**Supplementary Note: Single-residue variants of a three-helix minibinder against a phBC6A51-type homeodomain protein**

The target is the homeodomain phBC6A51-type domain-containing protein from Bacillota.

Target sequence: MMIKQWGLTKTYRIVQFAPSIGKDDYLTTKQTAFLKAMLEESTIKKAAEKAGISRDTAYKYLKNENFQAELNKRRSECVTDTVRFLQSKLSLCSETLVNIVENPETGAQIKINAINAIFANCKALLETTEILQKMAELEAEQENINEMLESVNR

Starting design of the binder: MSEKKEEIKELAQRAAERMEEVEEEVDPEGRGILAFLMLLAKVQSDFIEEVFDEQVEKGASDEELEEFREQAERQFEKLMEIFDLVKERYS

Predicted complex (target, then binder):
Amino acid sequence: MMIKQWGLTKTYRIVQFAPSIGKDDYLTTKQTAFLKAMLEESTIKKAAEKAGISRDTAYKYLKNENFQAELNKRRSECVTDTVRFLQSKLSLCSETLVNIVENPETGAQIKINAINAIFANCKALLETTEILQKMAELEAEQENINEMLESVNR
Amino acid sequence: MSEKKEEIKELAQRAAERMEEVEEEVDPEGRGILAFLMLLAKVQSDFIEEVFDEQVEKGASDEELEEFREQAERQFEKLMEIFDLVKERYS
């Protein structure tokens, strides 16, 4: 089967480049520390602790319009940068994964590990419960195929 | 034997065509997600063909090959469902 039928040629039609995150002089040092912590932590409480500010101060910053705008901008840029990075690596990843799968010396477990790694990455990029449910169903069907391969002489 | 492998190839082609249709309809975030789903689909398609060929080489019965074809069909149908859900969320 030719790899090209899936549109995995060297010319993906996805994002070329997105602007990288620049420095922002609109925020104080403490606001900047809290902004970075908000991008890294799952809760406001943890972000405040990491930035060394009180929760009252954290909520004050979150109500500040300039801070909100910069946080939203940085979150959008982080998502865009991550996608752009992964897209820029898709040709290399596709070539590497195809080489692994097509190499007769590659063991079945290594091929299965590659498939599982791709499932994990897809699920990390998805936030919709319905899509994640369907991914889990697809993952279960893939396990049936994996078991069939394991029953074949290697 | 050859007929069932051609059916599997046709299923893979239908899924690829569905993905291309969805790619044209989604925003840039959806296209990024599709890029990873396309990689998954490619690896699954190649894996499915490899397993089919190995079953034939081992002398699998026509009934066993039909069960495999049905398993492959379920996988490609779920892939296409995922593509459609991505279209609904990101278009």

All structures here are computed models, and the effect of each mutation on binding is likewise inferred from those models; nothing was measured.

1. The E81A variant's engagement with the target likely remains steady relative to the starting design. Position 81 lies in the binder's third helix, where the mutation replaces a negatively charged side chain with a small, neutral one. Neither the starting design nor the variant gives a reliable predicted placement on the target, so no contact can be assigned to either residue, and the result says little about what position 81 needs. The starting design remains the best design so far.

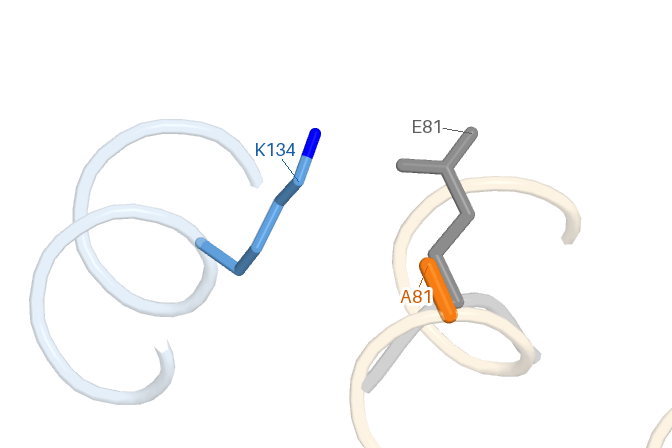
Close-up of E81A, with the old side chain in gray, the new one in orange and the target's K134 in blue. Only one of the repeated predictions is pictured each time, with dashes for its possible hydrogen bonds; the text goes by what most predictions agree on, which may be fewer bonds.

2. Predicted affinity class for A16Y: unaltered. The mutation puts a large aromatic residue in place of a small one in the binder's first helix. The placement of the binder is again unreliable both before and after the change, so it is unclear whether the tyrosine ring would meet the target at all. The starting design is retained as the best design so far.

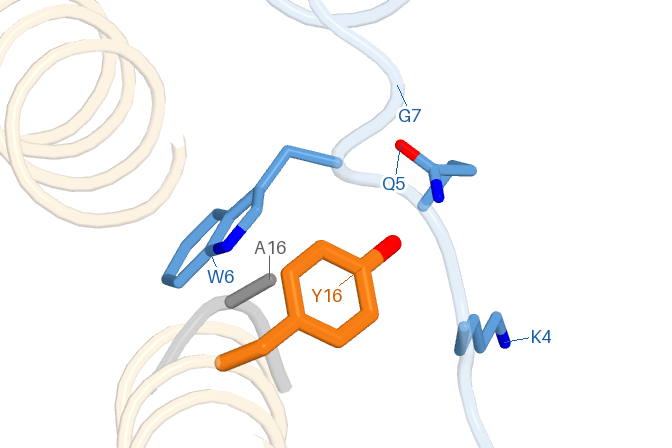
Close-up of A16Y with the target's K4, Q5, W6 and G7.

3. Change: L39V, in the binder's second helix. Predicted effect on the binder's hold on the target: neither tighter nor looser. Valine is hydrophobic like leucine but slightly smaller, so the mutation is conservative. With no dependable pose for either version, the contacts cannot show whether the lost bulk matters. The starting design still stands as the best design so far.

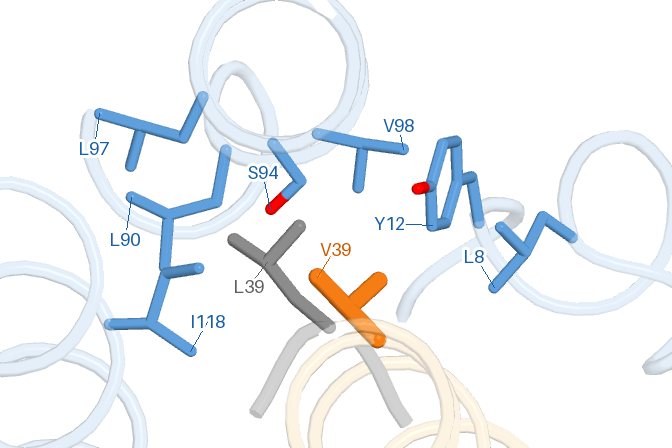
Close-up of L39V with the target's L8, Y12, L90, S94, L97, V98 and I118.

4. The F36Q variant's engagement with the target likely intensifies, and by a large margin. The mutation exchanges an aromatic side chain in the second helix for a polar one. The contacts of F36 in the starting design cannot be read, but the variant has a confident predicted pose, in which Q36 hydrogen-bonds with the target's S91 and S94 and rests against its L125. A plausible reason is that an amide side chain can satisfy the two serine hydroxyls, which a phenyl ring cannot. F36Q becomes the best design so far.

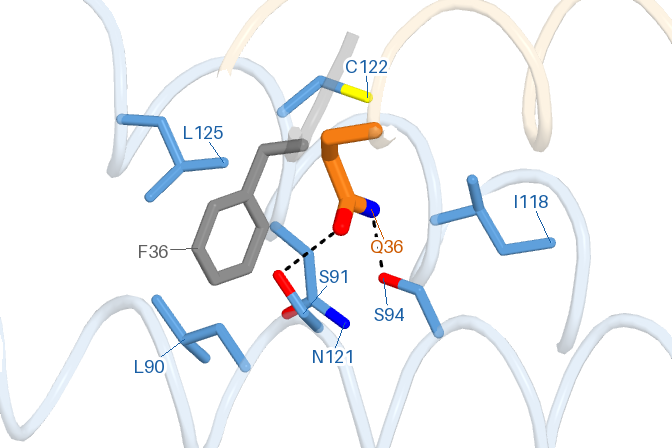
Close-up of F36Q with the target's L90, S91, S94, I118, N121, C122 and L125.

5. Predicted affinity class for V43I: compromised. V43, in the second helix, nestles among the target's V98, V101, I115 and I118. Isoleucine keeps the first three contacts but loses I118. Elsewhere the binder's M19 and E23 lose contact with the target's L8, while K42 gains L8 and F47 gains K111. The extra bulk of isoleucine possibly fits this hydrophobic site less well than valine does. The F36Q design remains the best design so far.

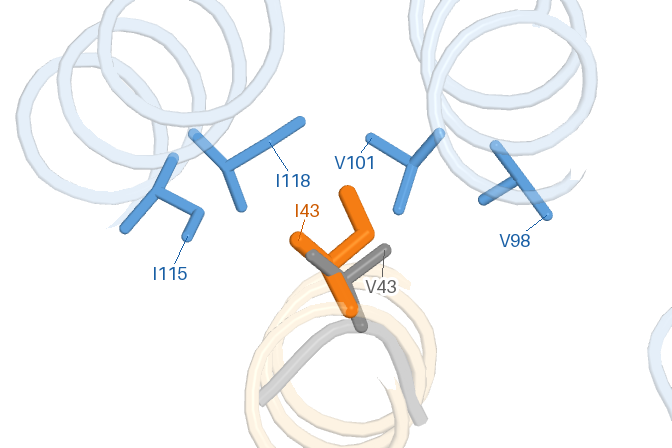
Close-up of V43I with the target's V98, V101, I115 and I118.

6. Change: E81D. Predicted effect on the binder's hold on the target: neither tighter nor looser. In the current best design, E81 lies against the target's K134 and forms a salt bridge with it. Aspartate, one methylene shorter, keeps both interactions. The retained negative charge probably accounts for the unchanged prediction. The best design so far keeps E81.

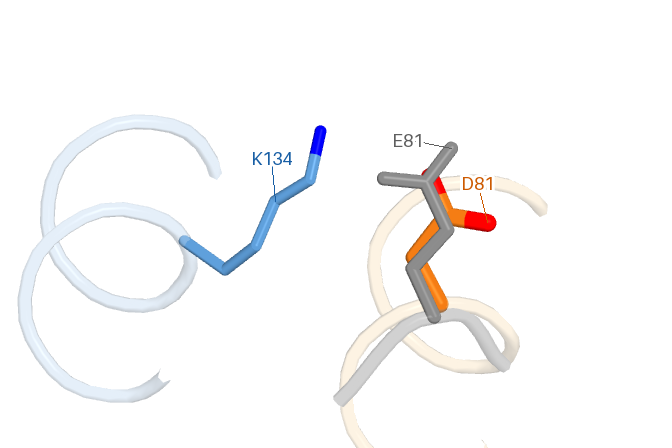
Close-up of E81D with the target's K134.

7. The D46S variant's engagement with the target likely intensifies. D46, in the second helix, sits close to the target's E102, so two negative charges face each other. S46 has only a marginal contact with E102, and the binder's F47 now also reaches the target's K111. Relief of charge repulsion is the likely reason, since serine offers little new contact of its own. The design carrying F36Q + D46S is now the best design so far.

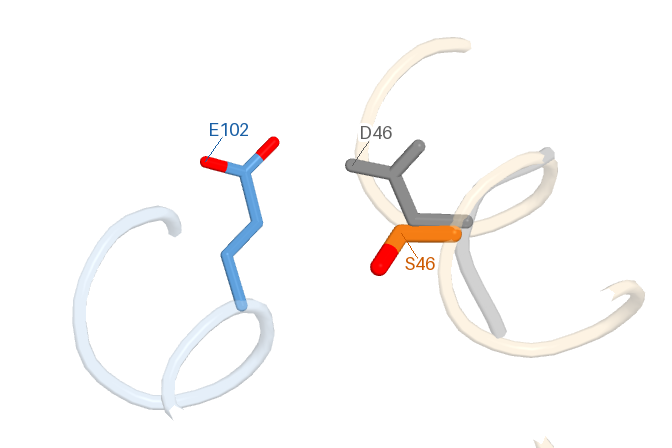
Close-up of D46S with the target's E102.

8. Predicted affinity class for G32E: unaltered. G32 lies in the second helix and has no consistent contact with the target; the glutamate that replaces it has none either. Some differences appear elsewhere: the binder's E23 gains hydrogen bonds to both the side chain and the backbone of the target's T9, and the binder's E88 no longer lies near the target's E130. These shifts do not change the predicted ranking. A side chain that does not meet the target would be expected to have little effect. G32 stays in the best design so far.

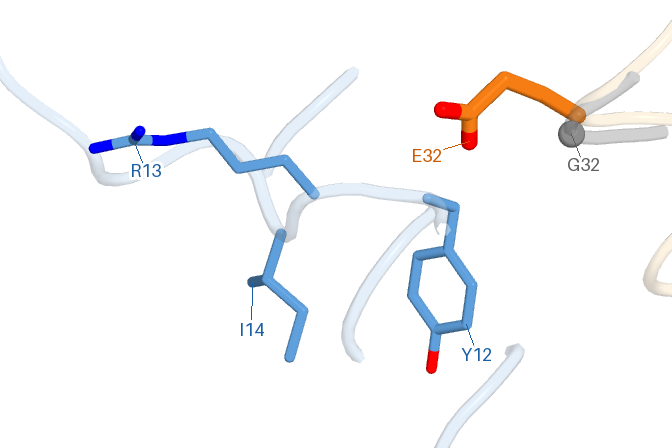
Close-up of G32E with the target's Y12, R13 and I14.

9. Change: Q36F. Predicted effect on the binder's hold on the target: much looser. This mutation restores the original phenylalanine, now in the presence of S46. The hydrogen bonds with the target's S91 and S94 disappear; the ring keeps L125 and adds L90. The binder's F47 gains V101, but K42 loses its salt bridge with the target's E102. The added hydrophobic contact apparently does not repay the lost polar interactions. Q36 is retained in the best design so far.

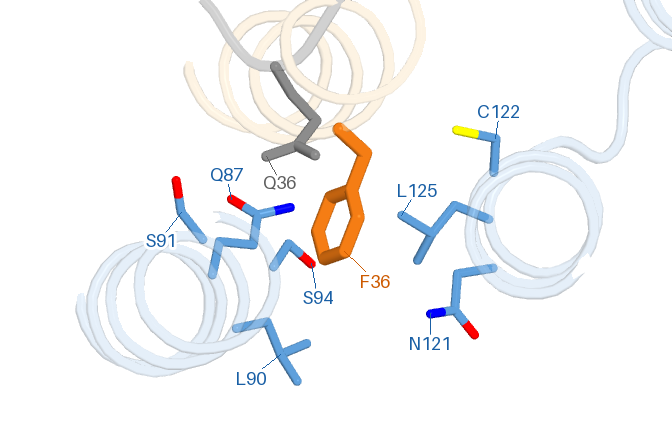
Close-up of Q36F with the target's Q87, L90, S91, S94, N121, C122 and L125.

10. The E29D variant's engagement with the target likely remains steady. Neither E29 nor D29, near the start of the second helix, makes a consistent contact with the target. The binder's E23 gains a hydrogen bond to the backbone of the target's T9, and E88 moves out of the vicinity of E130, with no net effect on the prediction. The mutation preserves the charge at a site that appears to lie outside the interface. The best design so far is unchanged.

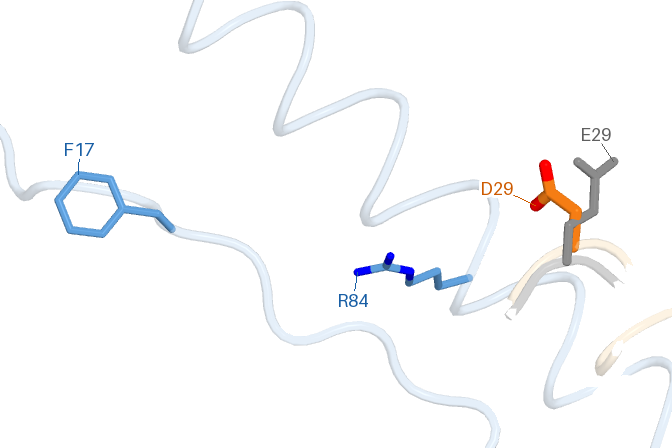
Close-up of E29D with the target's F17 and R84.

11. Predicted affinity class for E50D: unaltered. E50, in the second helix, lies along the target's K111 and forms a salt bridge with it. D50 keeps the salt bridge but loses the closer side-chain packing, while the neighboring F47 gains a contact with the target's I112. Retention of the opposite charge is probably what matters most here. E50 stays in the best design so far.

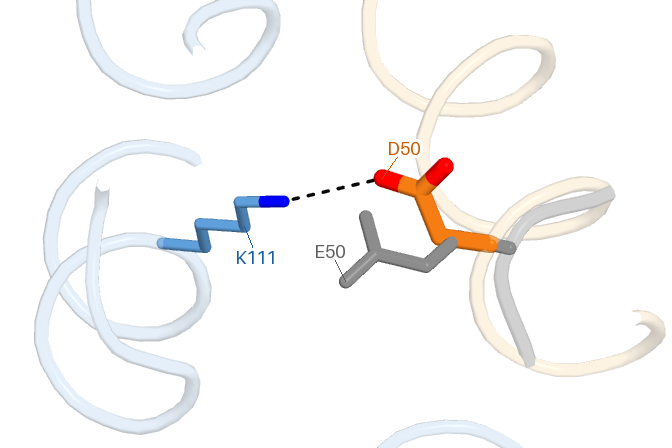
Close-up of E50D with the target's K111.

12. Change: K42N. Predicted effect on the binder's hold on the target: looser. K42, in the second helix, rests against the target's W6 and E102 and forms a salt bridge with E102. N42 keeps only the contact with W6. Asparagine is shorter and uncharged, so the loss of the salt bridge likely explains the weaker prediction. K42 is retained in the best design so far.

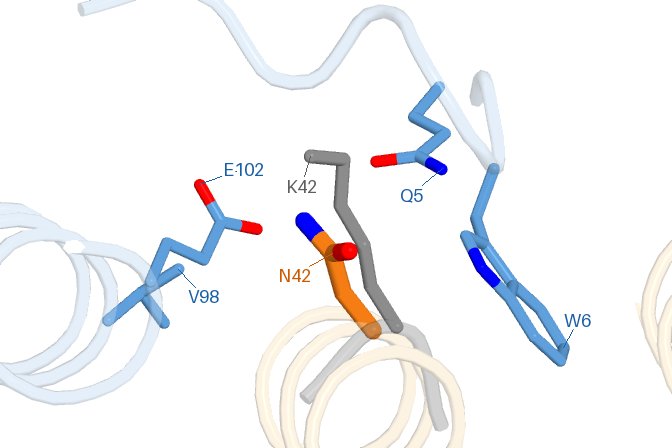
Close-up of K42N with the target's Q5, W6, V98 and E102.

13. The Q44Y variant's engagement with the target likely fades, and strongly so. Q44, in the second helix, contacts the target's L138 and hydrogen-bonds with its Q142. With tyrosine in its place the model no longer has a reliable pose, so the new side chain's contacts cannot be interpreted. The larger aromatic ring may not be accommodated where glutamine fits. Q44 remains in the best design so far.

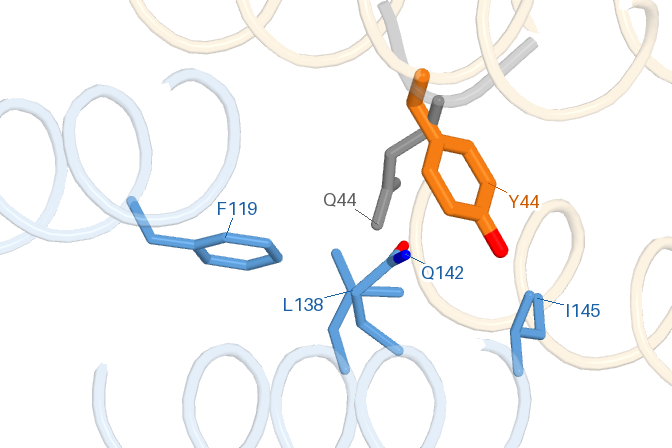
Close-up of Q44Y with the target's F119, L138, Q142 and I145.

14. Predicted affinity class for Q36L: strongly compromised. Leucine loses the hydrogen bonds with the target's S91 and S94 and gains hydrophobic contact with L90, N121 and C122 in addition to L125. Nearby binder residues shift: L39 exchanges V98 for I118, L40 exchanges C122 for I115, V43 loses V98, and S45 gains a hydrogen bond with W6. As with phenylalanine, nonpolar contact seems unable to replace the hydrogen bonds. The best design so far keeps Q36.

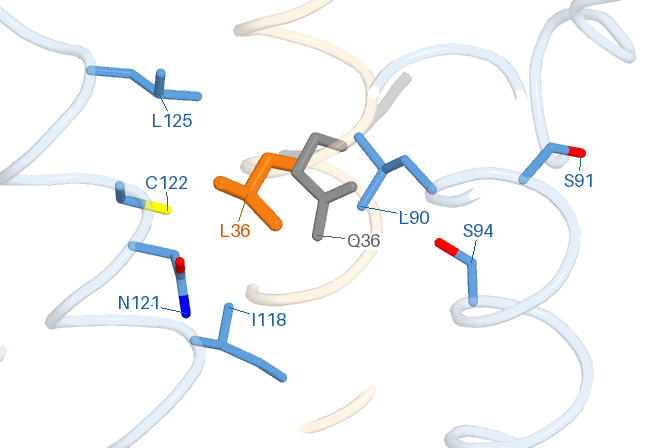
Close-up of Q36L with the target's L90, S91, S94, I118, N121, C122 and L125.

15. Change: V86Y. Predicted effect on the binder's hold on the target: looser. V86, in the third helix, makes only slight contact with the target's I131, whereas Y86 reaches L126. The binder's I33 gains L125 and Q71 gains N144, while L37 loses M135 and E88 moves away from E130. The contacts alone do not explain the weaker prediction, since the gains are at least as numerous as the losses. V86 stays in the best design so far.

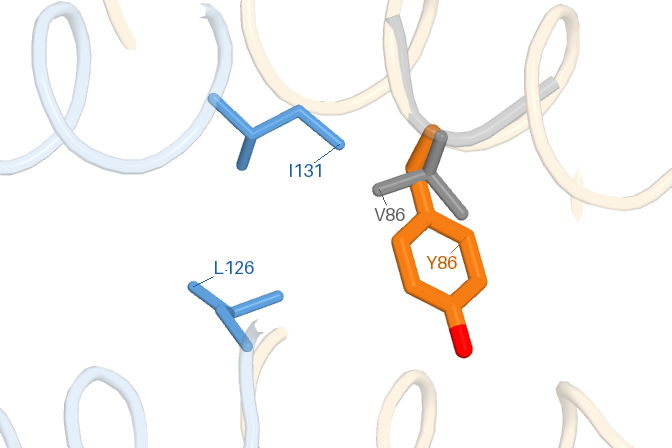
Close-up of V86Y with the target's L126 and I131.

16. The Q75V variant's engagement with the target likely intensifies. Q75, in the third helix, touches the target's L138 and E141 and hydrogen-bonds with Q142; V75 keeps only E141. Elsewhere, the binder's E23 gains hydrogen bonds to the side chain and backbone of the target's T9, and Q55 gains a contact with V152. The local losses point the other way from the prediction, and whether the distant gains account for it remains unresolved. Q75V is carried forward.

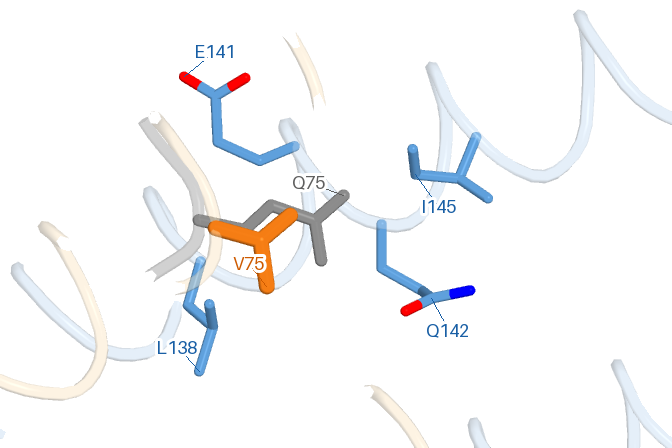
Close-up of Q75V with the target's L138, E141, Q142 and I145.

The best design overall therefore carries F36Q + D46S + Q75V, and is predicted to bind far better than the starting design, with a confident modelled interface.

Final design: MSEKKEEIKELAQRAAERMEEVEEEVDPEGRGILAQLMLLAKVQSSFIEEVFDEQVEKGASDEELEEFREQAERVFEKLMEIFDLVKERYS

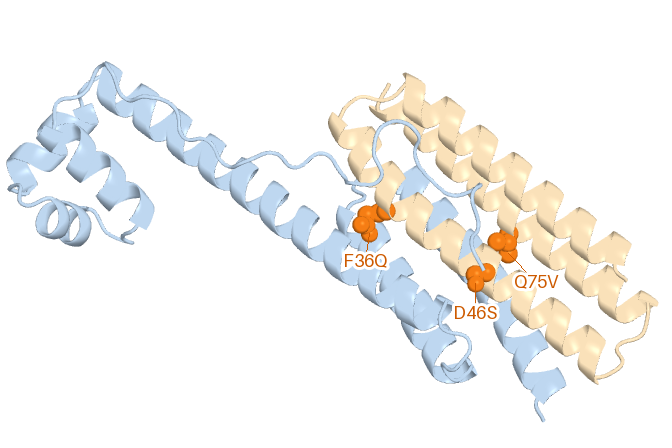
The whole final complex, with the target in pale blue, the binder in pale orange and the side chains that differ from the start as orange spheres.

**What this target wants from a binder**

The predictions favor a second helix that carries most of the interface and matches the target's mixed surface residue by residue. Position 36 needs a side chain that can hydrogen-bond with the target's S91 and S94: glutamine is strongly preferred over both phenylalanine and leucine. Position 43 favors valine over the bulkier isoleucine among V98, V101, I115 and I118. F47, never varied, fills a largely hydrophobic site formed by K111, I112, I115, I145 and L149.

Charge should complement the target. Lysine at 42 is favored opposite E102, and an acid of either length serves at 50 opposite K111. At 46, near E102, serine is preferred to aspartate, so a negative charge is best avoided there. At 81, glutamate and aspartate perform alike beside K134; alanine also made no difference, but only in the starting design, whose pose was unreliable.

Glutamine is favored over tyrosine at 44, and valine over tyrosine at 86, which advises against large aromatic rings at these two sites. Valine is favored over glutamine at 75, for reasons the contacts leave open. Positions 29 and 32 appear tolerant of the changes tried. The neutral results at 16 and 39 also come from the unreliable starting pose, and should not be taken as evidence that those positions are unimportant.